Nanobody mutations against a Blastococcus IPT/TIG domain

The target is an IPT/TIG domain-containing protein from Blastococcus.

Target sequence: MSEPGVLELGTGFRDDDVSVLVDGREVWSAAGVTTDYSVGLAAVVPLPATGPGEIEVRVGDRARGTRQVQGQAAAGPLRLRCDLDPAGAMALGTAPEGPVF

Starting nanobody, numbered sequentially along the chain: EVQLVESGGGLVEAGGSLRLSCVASGLTSSIFSMAWFRQVPGQEREFVSHILWELGITYYADSVKGRFTISRDNAKNAMYLQMNELKPDDTAVYYCAATRGLLVHLTRPRNVDFWGQGTQVTVSS

Structure prediction before any mutation:
Amino acid sequence: MSEPGVLELGTGFRDDDVSVLVDGREVWSAAGVTTDYSVGLAAVVPLPATGPGEIEVRVGDRARGTRQVQGQAAAGPLRLRCDLDPAGAMALGTAPEGPVF
Amino acid sequence: EVQLVESGGGLVEAGGSLRLSCVASGLTSSIFSMAWFRQVPGQEREFVSHILWELGITYYADSVKGRFTISRDNAKNAMYLQMNELKPDDTAVYYCAATRGLLVHLTRPRNVDFWGQGTQVTVSS
Repeated sequence: MSEPGVLELGTGFRDDDVSVLVDGREVWSAAGVTTDYSVGLAAVVPLPATGPGEIEVRVGDRARGTRQVQGQAAAGPLRLRCDLDPAGAMALGTAPEGPVF
Repeated sequence: EVQLVESGGGLVEAGGSLRLSCVASGLTSSIFSMAWFRQVPGQEREFVSHILWELGITYYADSVKGRFTISRDNAKNAMYLQMNELKPDDTAVYYCAATRGLLVHLTRPRNVDFWGQGTQVTVSS
């Protein structure tokens, strides 16, 4: 039995409208998403326990990214992280080792 | 089904104190945020205080800093608001609010996924 996954929204968020979609279906959204640099996070998004699929992150009109993921059954809970650079380029990938939520 | 139940509101004289409680039930994930909002009739709900216990962070609206203290008991899924030095301007319906996931700054009503029914606080002069 695997734990539900998480997506960390990390650095570079500044008063952003953010949507997170799994296979085209929105599973989370928020307005005014802003990084707190004292902790290096803007949010921690729970991801549904599902098989292989596509995770999409939309940040207003300035950034969008997708990532294909495998199911969690063999590899443990999915831990992803999304960071934005100052130009709005998105890094969406496996979260670095850190706190477990 | 998620339910948030507030208690502890009432009538108090200016300068007095009240302690509000909110107990959450029906949460399916240990990852969620909780906050207090308040509303005066004819106005939008206004942020009061937010706690991220896992990160050791508390936030307060400027109008309540130094007078209100938020706390949380994770074992009970309960959140508290100690309100001291109450003023007539604090009169409002106070709402417990929660959202899926951790949102570091839960200050906007549109980001709230679950609302309580509210508890009236009335501060007489």

All structures and binding effects here are model predictions, so experiments could show something different.

The first design makes L102W+H105T in CDR3 of the starting nanobody, the current lead. Leu102 pairs its backbone with target Val44 and nestles against target Val44 and Phe101, while His105 rests on target Thr34 and Asp36. Predicted affinity is far lower. No reliable pose emerges, so the contacts cannot say which mutation is responsible.

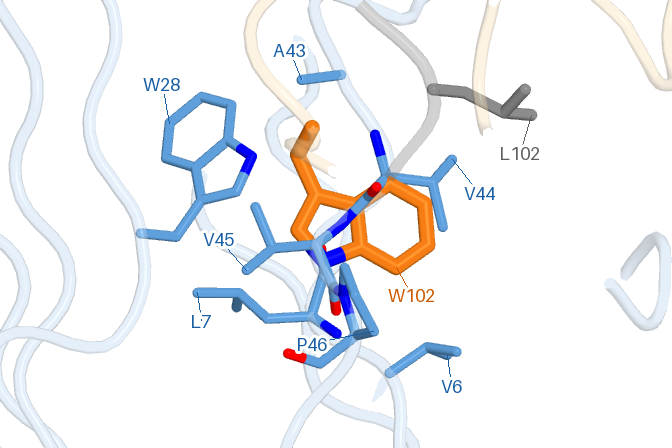
L102W overlaid on the earlier pose near target Trp28 and Val44, with the old side chain gray, the new one orange and target residues blue. Here and below, any dashes link polar atoms that lie close in one sampled model; the description keeps to bonds found in a majority of the models.

L55Y+L102A+H105A changes the same CDR3 positions plus CDR2 Leu55, which grazes target Val39 and Phe101. This is predicted to impair binding severely. Tyr55 reaches target Leu41 and Val44, but Ala102 loses target Phe101 and Ala105 makes only faint contact. The alanines probably leave too much surface uncovered.

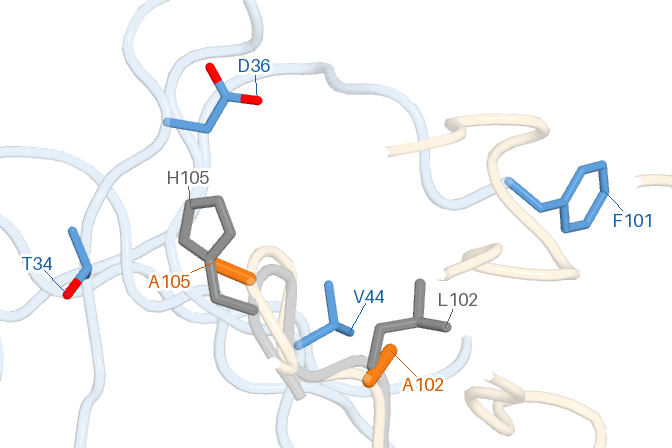
L102A and H105A with target Thr34, Asp36, Val44 and Phe101.

R100W+R110L replaces CDR3 arginines: Arg100 hydrogen-bonds through its backbone to target Trp28, and Arg110 leans on target Ala31. The design underperforms in silico. Both interactions survive, so contacts don't explain it, though removing positive charge may be unhelpful against this acidic target.

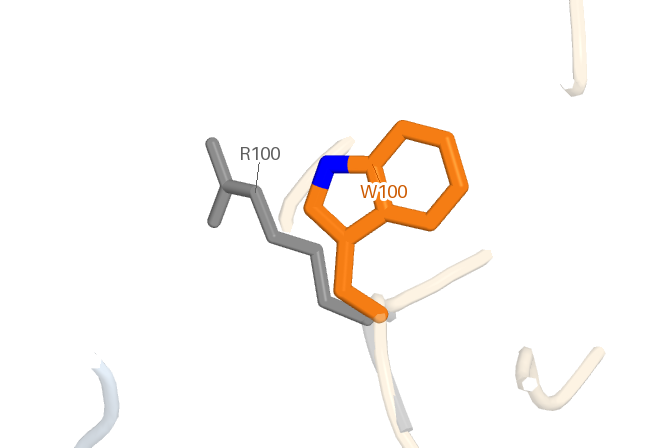
R100W, with no target residue close enough to draw.

L55Y+L102A+N111D repeats the changes at Leu55 and Leu102 and adds CDR3 Asn111, which touches target Ala30 and hydrogen-bonds to the Ala31 backbone. It is predicted to bind much more weakly. Tyr55 meets target Val44 and Phe101, but Ala102 retains only its backbone pairing, and both Asp111 and Arg110 loosen from target Ala31. Aspartate lacks asparagine's side-chain hydrogen-bond donor, which may contribute.

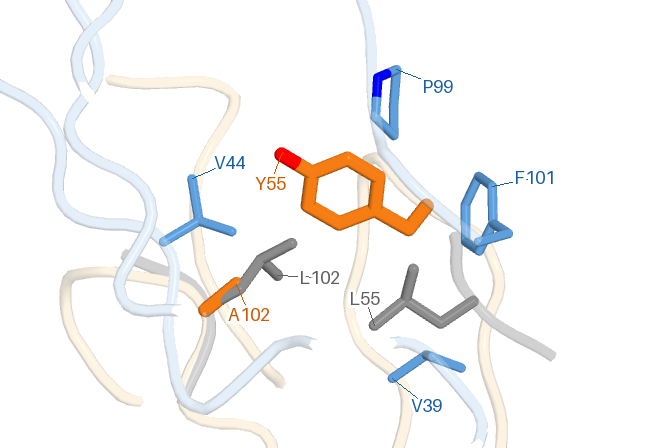
L102A and L55Y with target Val39, Val44 and Phe101.

I31L+L102A combines the shortening of Leu102 with a change at CDR1 Ile31, which skims target Val6 and Val44. Predicted affinity is much lower. Leu31 settles against target Val44, Pro46 and Phe101, while Ala102 keeps its backbone bond but loses packing against Val44. L102A recurs in several poor designs, suggesting that this hydrophobic patch needs a larger side chain.

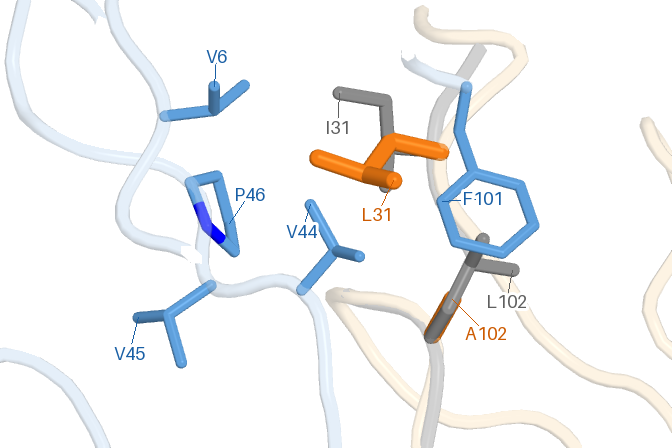
L102A and I31L with target Val44, Pro46 and Phe101.

Next is Y59M+V104P+R110K. CDR2 Tyr59 hydrogen-bonds to target Asp36, and Arg110 touches target Ala31. CDR3 Val104 lies against target Asp36, Leu41 and Ala42, pairing backbones with Ala42. Predicted binding is about unchanged, so the current lead stays. Met59 disengages, Pro104 loses the pairing and Leu41, and Lys110 keeps Ala31. Possibly in compensation, Leu55 reaches target Leu41 and His105 hydrogen-bonds to target Asp36.

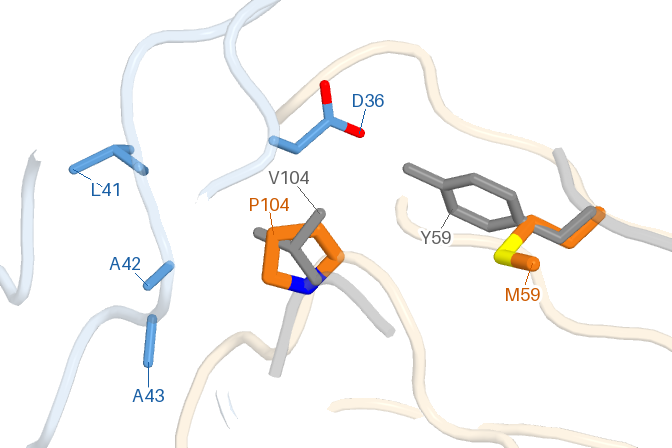
V104P and Y59M with target Asp36, Leu41 and Ala42.

R100H+V104I+R110Y alters the residues meeting target Trp28, Ala42 and Ala31, respectively. It underperforms badly in silico. The pose shifts, His100 and Tyr110 have no lasting contacts, and Ile104 only brushes target Ala42 and Ala43. Losing both arginines again may matter, but neither is tested alone.

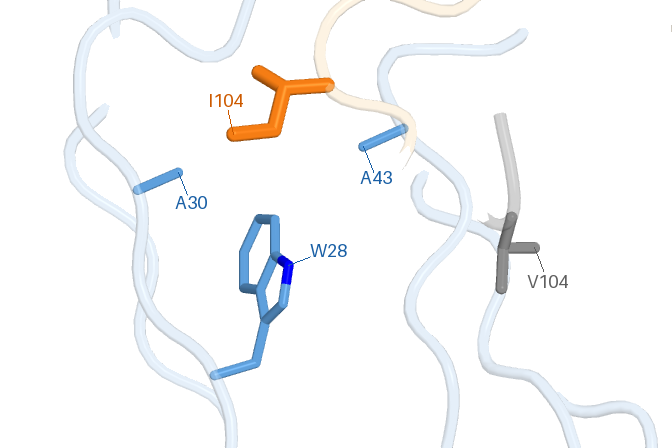
V104I near target Trp28, Ala30 and Ala43, with the old binder overlaid on the new pose.

Y59W+L102P changes Tyr59, the partner of target Asp36, and Leu102, the partner of target Val44. The pair is predicted to impair binding greatly. The nanobody docks differently, with Trp59 on target Leu41 and Val44, and Pro102 on target Trp28 and Pro46. Proline has no backbone NH, which plausibly disrupts the pairing with Val44.

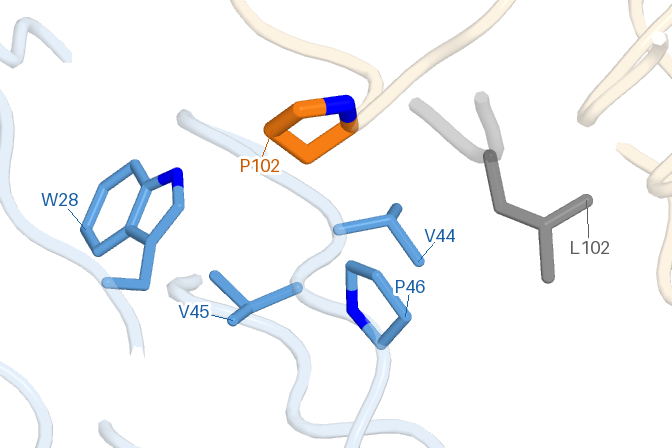
L102P near target Trp28, Val44 and Pro46, with the old binder overlaid on the new pose.

L102R+L103T+H105A replaces Leu102 and His105 together with CDR3 Leu103, which covers target Trp28 and Ala30. Predicted affinity is far lower. In an altered pose, all the new side chains make only glancing contact. Polar replacements for the leucines probably suit this greasy surface poorly.

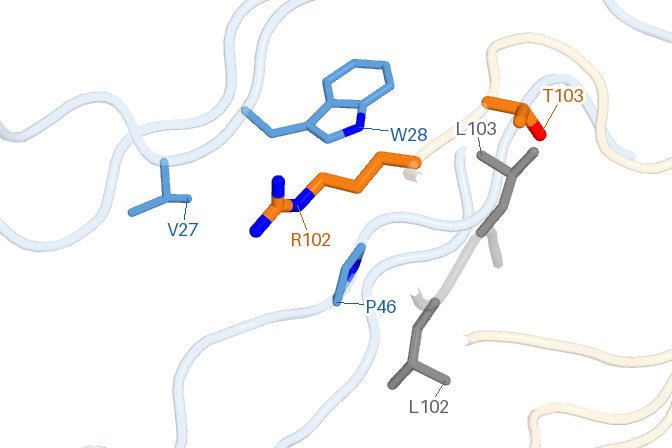
L102R and L103T near target Val27, Trp28 and Pro46, with the old binder overlaid on the new pose.

L102R+L103S+R108M changes those leucines along with CDR3 Arg108, which forms a salt bridge with target Asp15 and lies over target Ala31 and Gly32. The design is predicted to bind far more weakly. It docks differently, with Arg102 and Ser103 just grazing target Trp28 and Met108 disengaged. Losing both hydrophobic packing and the charge pair is a likely cause.

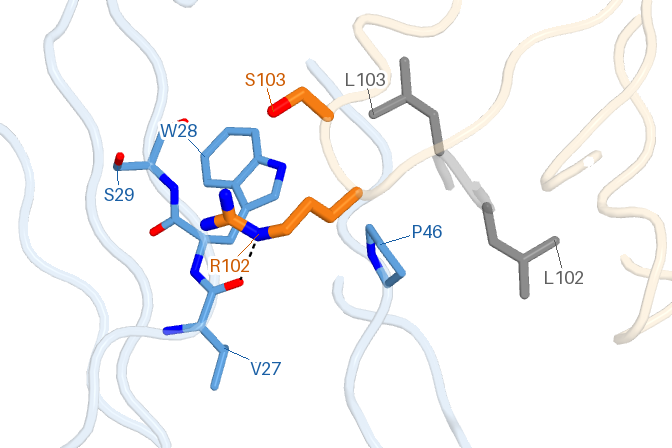
L103S and L102R near target Trp28 and Pro46, with the old binder overlaid on the new pose.

In I57L+G101I+L103R, the outgoing residues are CDR2 Ile57, against target Val39; CDR3 Gly101, just within reach of target Val44 and Pro46; and Leu103, over target Trp28 and Ala30. This underperforms by a wide margin in silico. There is no trustworthy pose to interpret, though burying arginine at 103 could be costly.

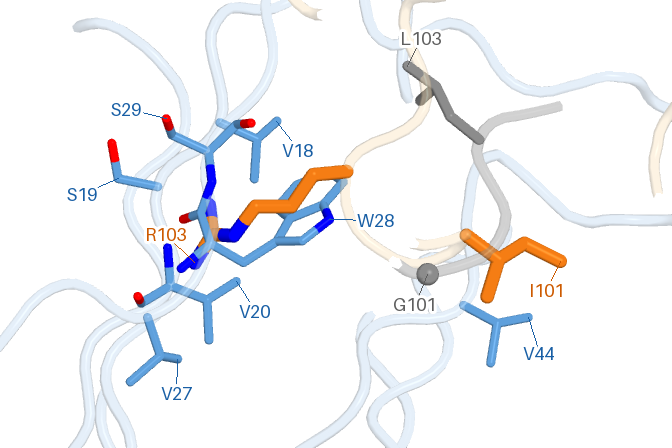
L103R and G101I overlaid on the earlier pose near target Val20, Trp28 and Val44.

L102K+L103E+H105S puts charges where the leucines cover target Val44 and Trp28, and shortens the histidine beside target Asp36. It is predicted to impair binding heavily. The pose changes, Lys102 finds no stable partner, and Glu103 and Ser105 hardly engage. The cost of stripping water from charged groups on a nonpolar surface may explain this.

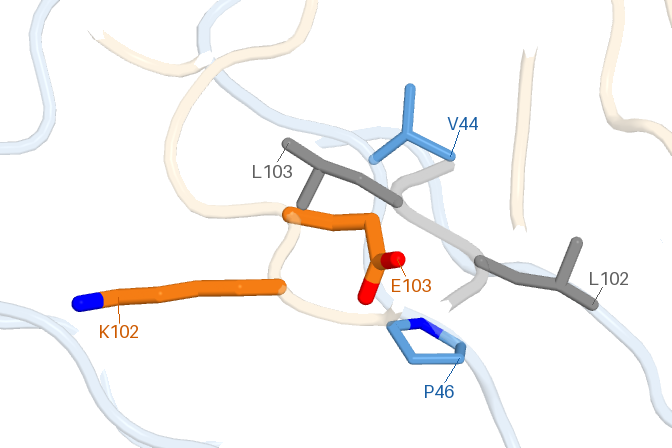
L103E and L102K near target Val44 and Pro46, with the old binder overlaid on the new pose.

L102F+H105S places an aromatic ring at the contact with target Val44 and Phe101, and again shortens His105. Predicted affinity is much lower. In a different pose, Phe102 sits on target Trp28 and Pro46, while Ser105 skims target Ala42. Since phenylalanine preserves hydrophobicity, losing the histidine is a reasonable suspect.

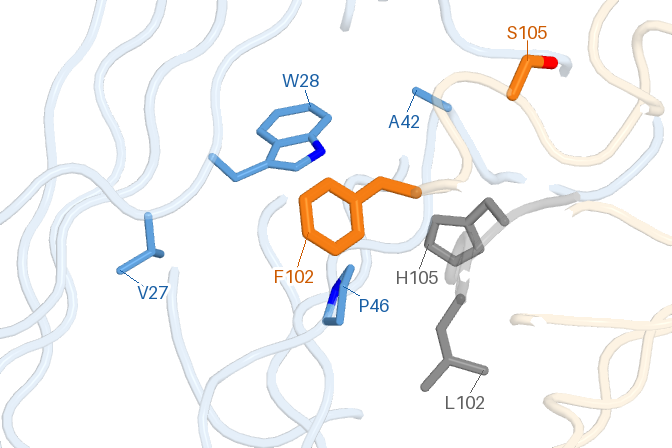
L102F and H105S near target Trp28, Ala42 and Pro46, with the old binder overlaid on the new pose.

I57L+Y59F+R110K makes conservative swaps at the contacts with target Val39, Asp36 and Ala31, respectively. It outperforms the starting nanobody in silico and becomes the current lead. Leu57 and Lys110 keep their partners, Phe59 gives up the hydrogen bond, and Leu55 gains target Leu41. That bond seems dispensable, but the contacts don't clearly explain the gain.

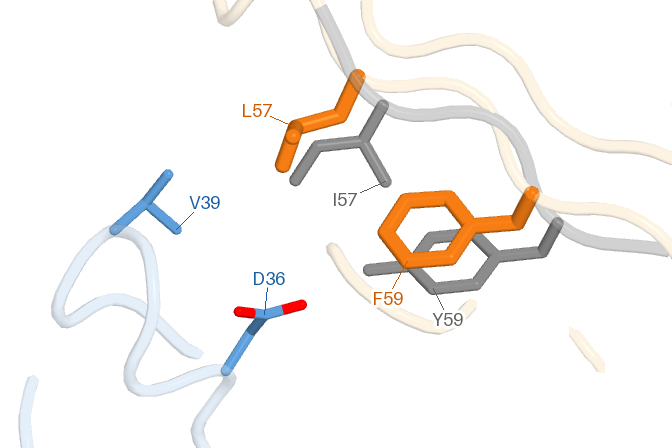
I57L and Y59F with target Asp36 and Val39.

On this background comes I31L+L55I+V104I. Ile31 now touches target Phe101, Leu55 touches target Leu41 and Phe101, and Val104 still pairs with target Ala42. Predicted affinity is essentially the same, and the mutations are not kept. Leu31 adds target Val44 and Pro46, Ile55 moves to target Val39, and Ile104 preserves valine's contacts. Isoleucine therefore appears acceptable at 104 here.

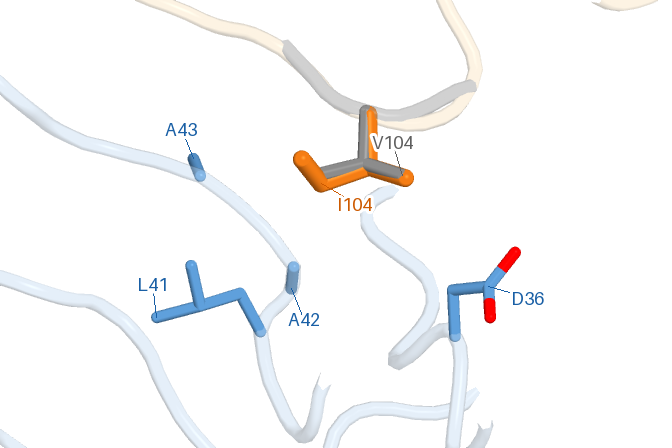
V104I with target Asp36, Leu41, Ala42 and Ala43.

G101R+L103A+V104E changes the glycine near target Val44, the leucine that started against target Trp28, and the valine beside target Asp36 and Leu41. The result is predicted to bind much more weakly. No dependable pose is found. Glutamate near Asp36 could be repelled, and alanine offers little packing, but these are guesses.

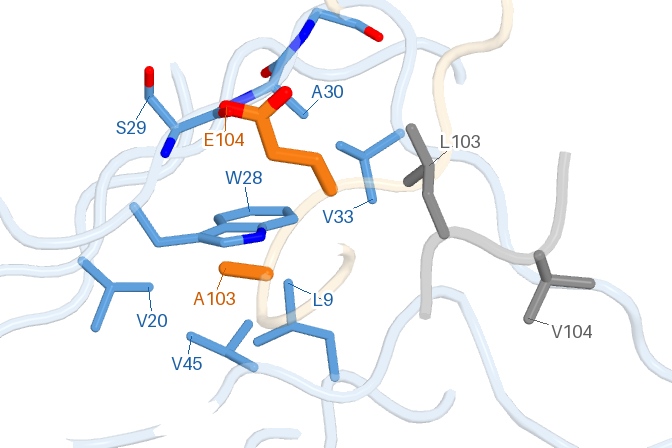
V104E and L103A overlaid on the earlier pose near target Trp28, Ala30 and Val33.

G101F+L102Y enlarges Gly101, which only skirts target Val44 and Pro46, and Leu102, which engages target Val44 and Phe101. This is predicted to improve binding and becomes the current lead. The binder's new Phe101 lies against target Trp28, while Tyr102 keeps leucine's contacts and backbone pairing. Leu103 gains target Val33 and Val104 gains target Val39. Added hydrophobic burial probably outweighs the lost contacts of Leu55 with target Leu41, Leu57 with Val39 and Arg100 with Trp28.

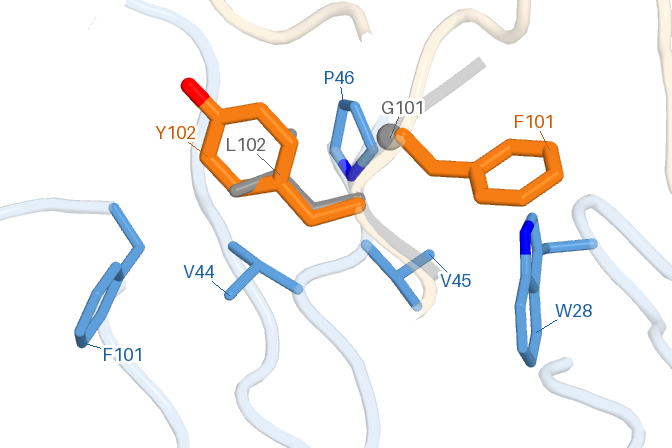
L102Y and G101F with target Trp28, Val44, Pro46 and Phe101.

Y102L+L103F+R108G restores leucine opposite target Val44, enlarges Leu103 against target Val33, and removes the arginine paired with target Asp15. Predicted affinity is far lower, and no credible pose is obtained. Leucine at 102 served earlier leads, so crowding at 103 or the missing salt bridge seems the likelier cause.

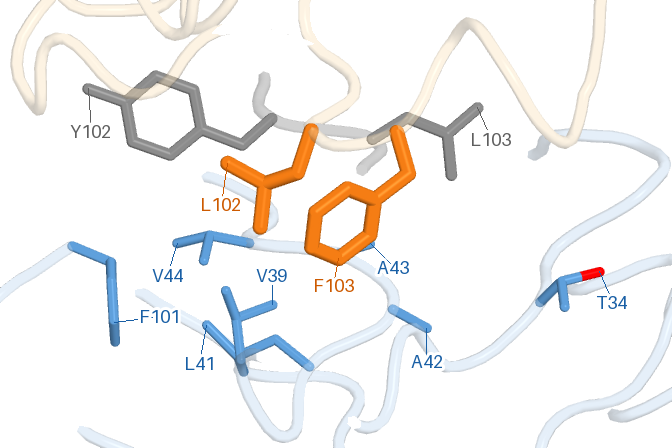
Y102L and L103F overlaid on the earlier pose near target Leu41, Val44 and Phe101.

S30V+H105K changes CDR1 Ser30, which brushes target Pro4, and His105, which touches target Thr34 and now hydrogen-bonds to Asp36. It underperforms substantially in silico. Val30 makes no stable contact, and Lys105 stays against Thr34 and Asp36 without the hydrogen bond. Binder Phe32 gains target Pro46, but Val104 loses target Val39 and Arg108 loses target Ala31. Histidine's geometry may matter more than positive charge, although S30V could contribute.

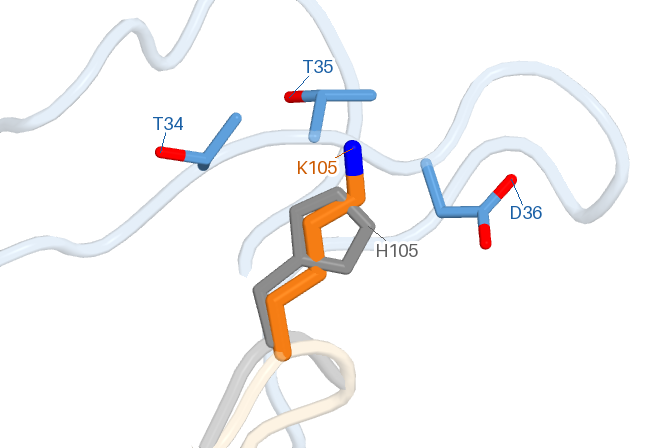
H105K with target Thr34, Thr35 and Asp36.

The best design overall carries I57L+Y59F+G101F+L102Y+R110K. It is predicted to bind far more tightly than the start, with a confidently modelled interface.

Final sequence: EVQLVESGGGLVEAGGSLRLSCVASGLTSSIFSMAWFRQVPGQEREFVSHILWELGLTFYADSVKGRFTISRDNAKNAMYLQMNELKPDDTAVYYCAATRFYLVHLTRPKNVDFWGQGTQVTVSS

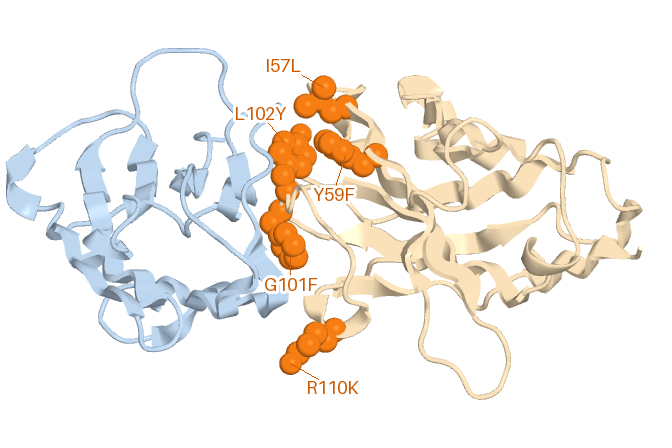
The final complex, with the target pale blue, the binder pale orange and side chains that differ from the start as orange spheres.

The predictions favor a hydrophobic CDR3 stretch laid along the target's strand, with the backbone of 102 paired to target Val44 and that of 104 to target Ala42. The preferred side chains are phenylalanine at 101 against target Trp28, tyrosine or leucine at 102 against target Val44 and Phe101, leucine at 103 against target Val33, and a compact nonpolar residue at 104. Binder Ile31 and Leu55 add hydrophobic contact with target Phe101.

Around that core, they favor His105 at target Thr34 and Asp36, Arg108 at target Asp15, lysine or arginine at 110 over target Ala31, and Asn111 bonded to that alanine's backbone. Position 59 needs no hydrogen bond. They disfavor charges across 101 to 104, alanine or proline at 102, and replacing Leu103, His105 or Arg108. Because every design combines mutations, these preferences are inferred from patterns rather than isolated effects.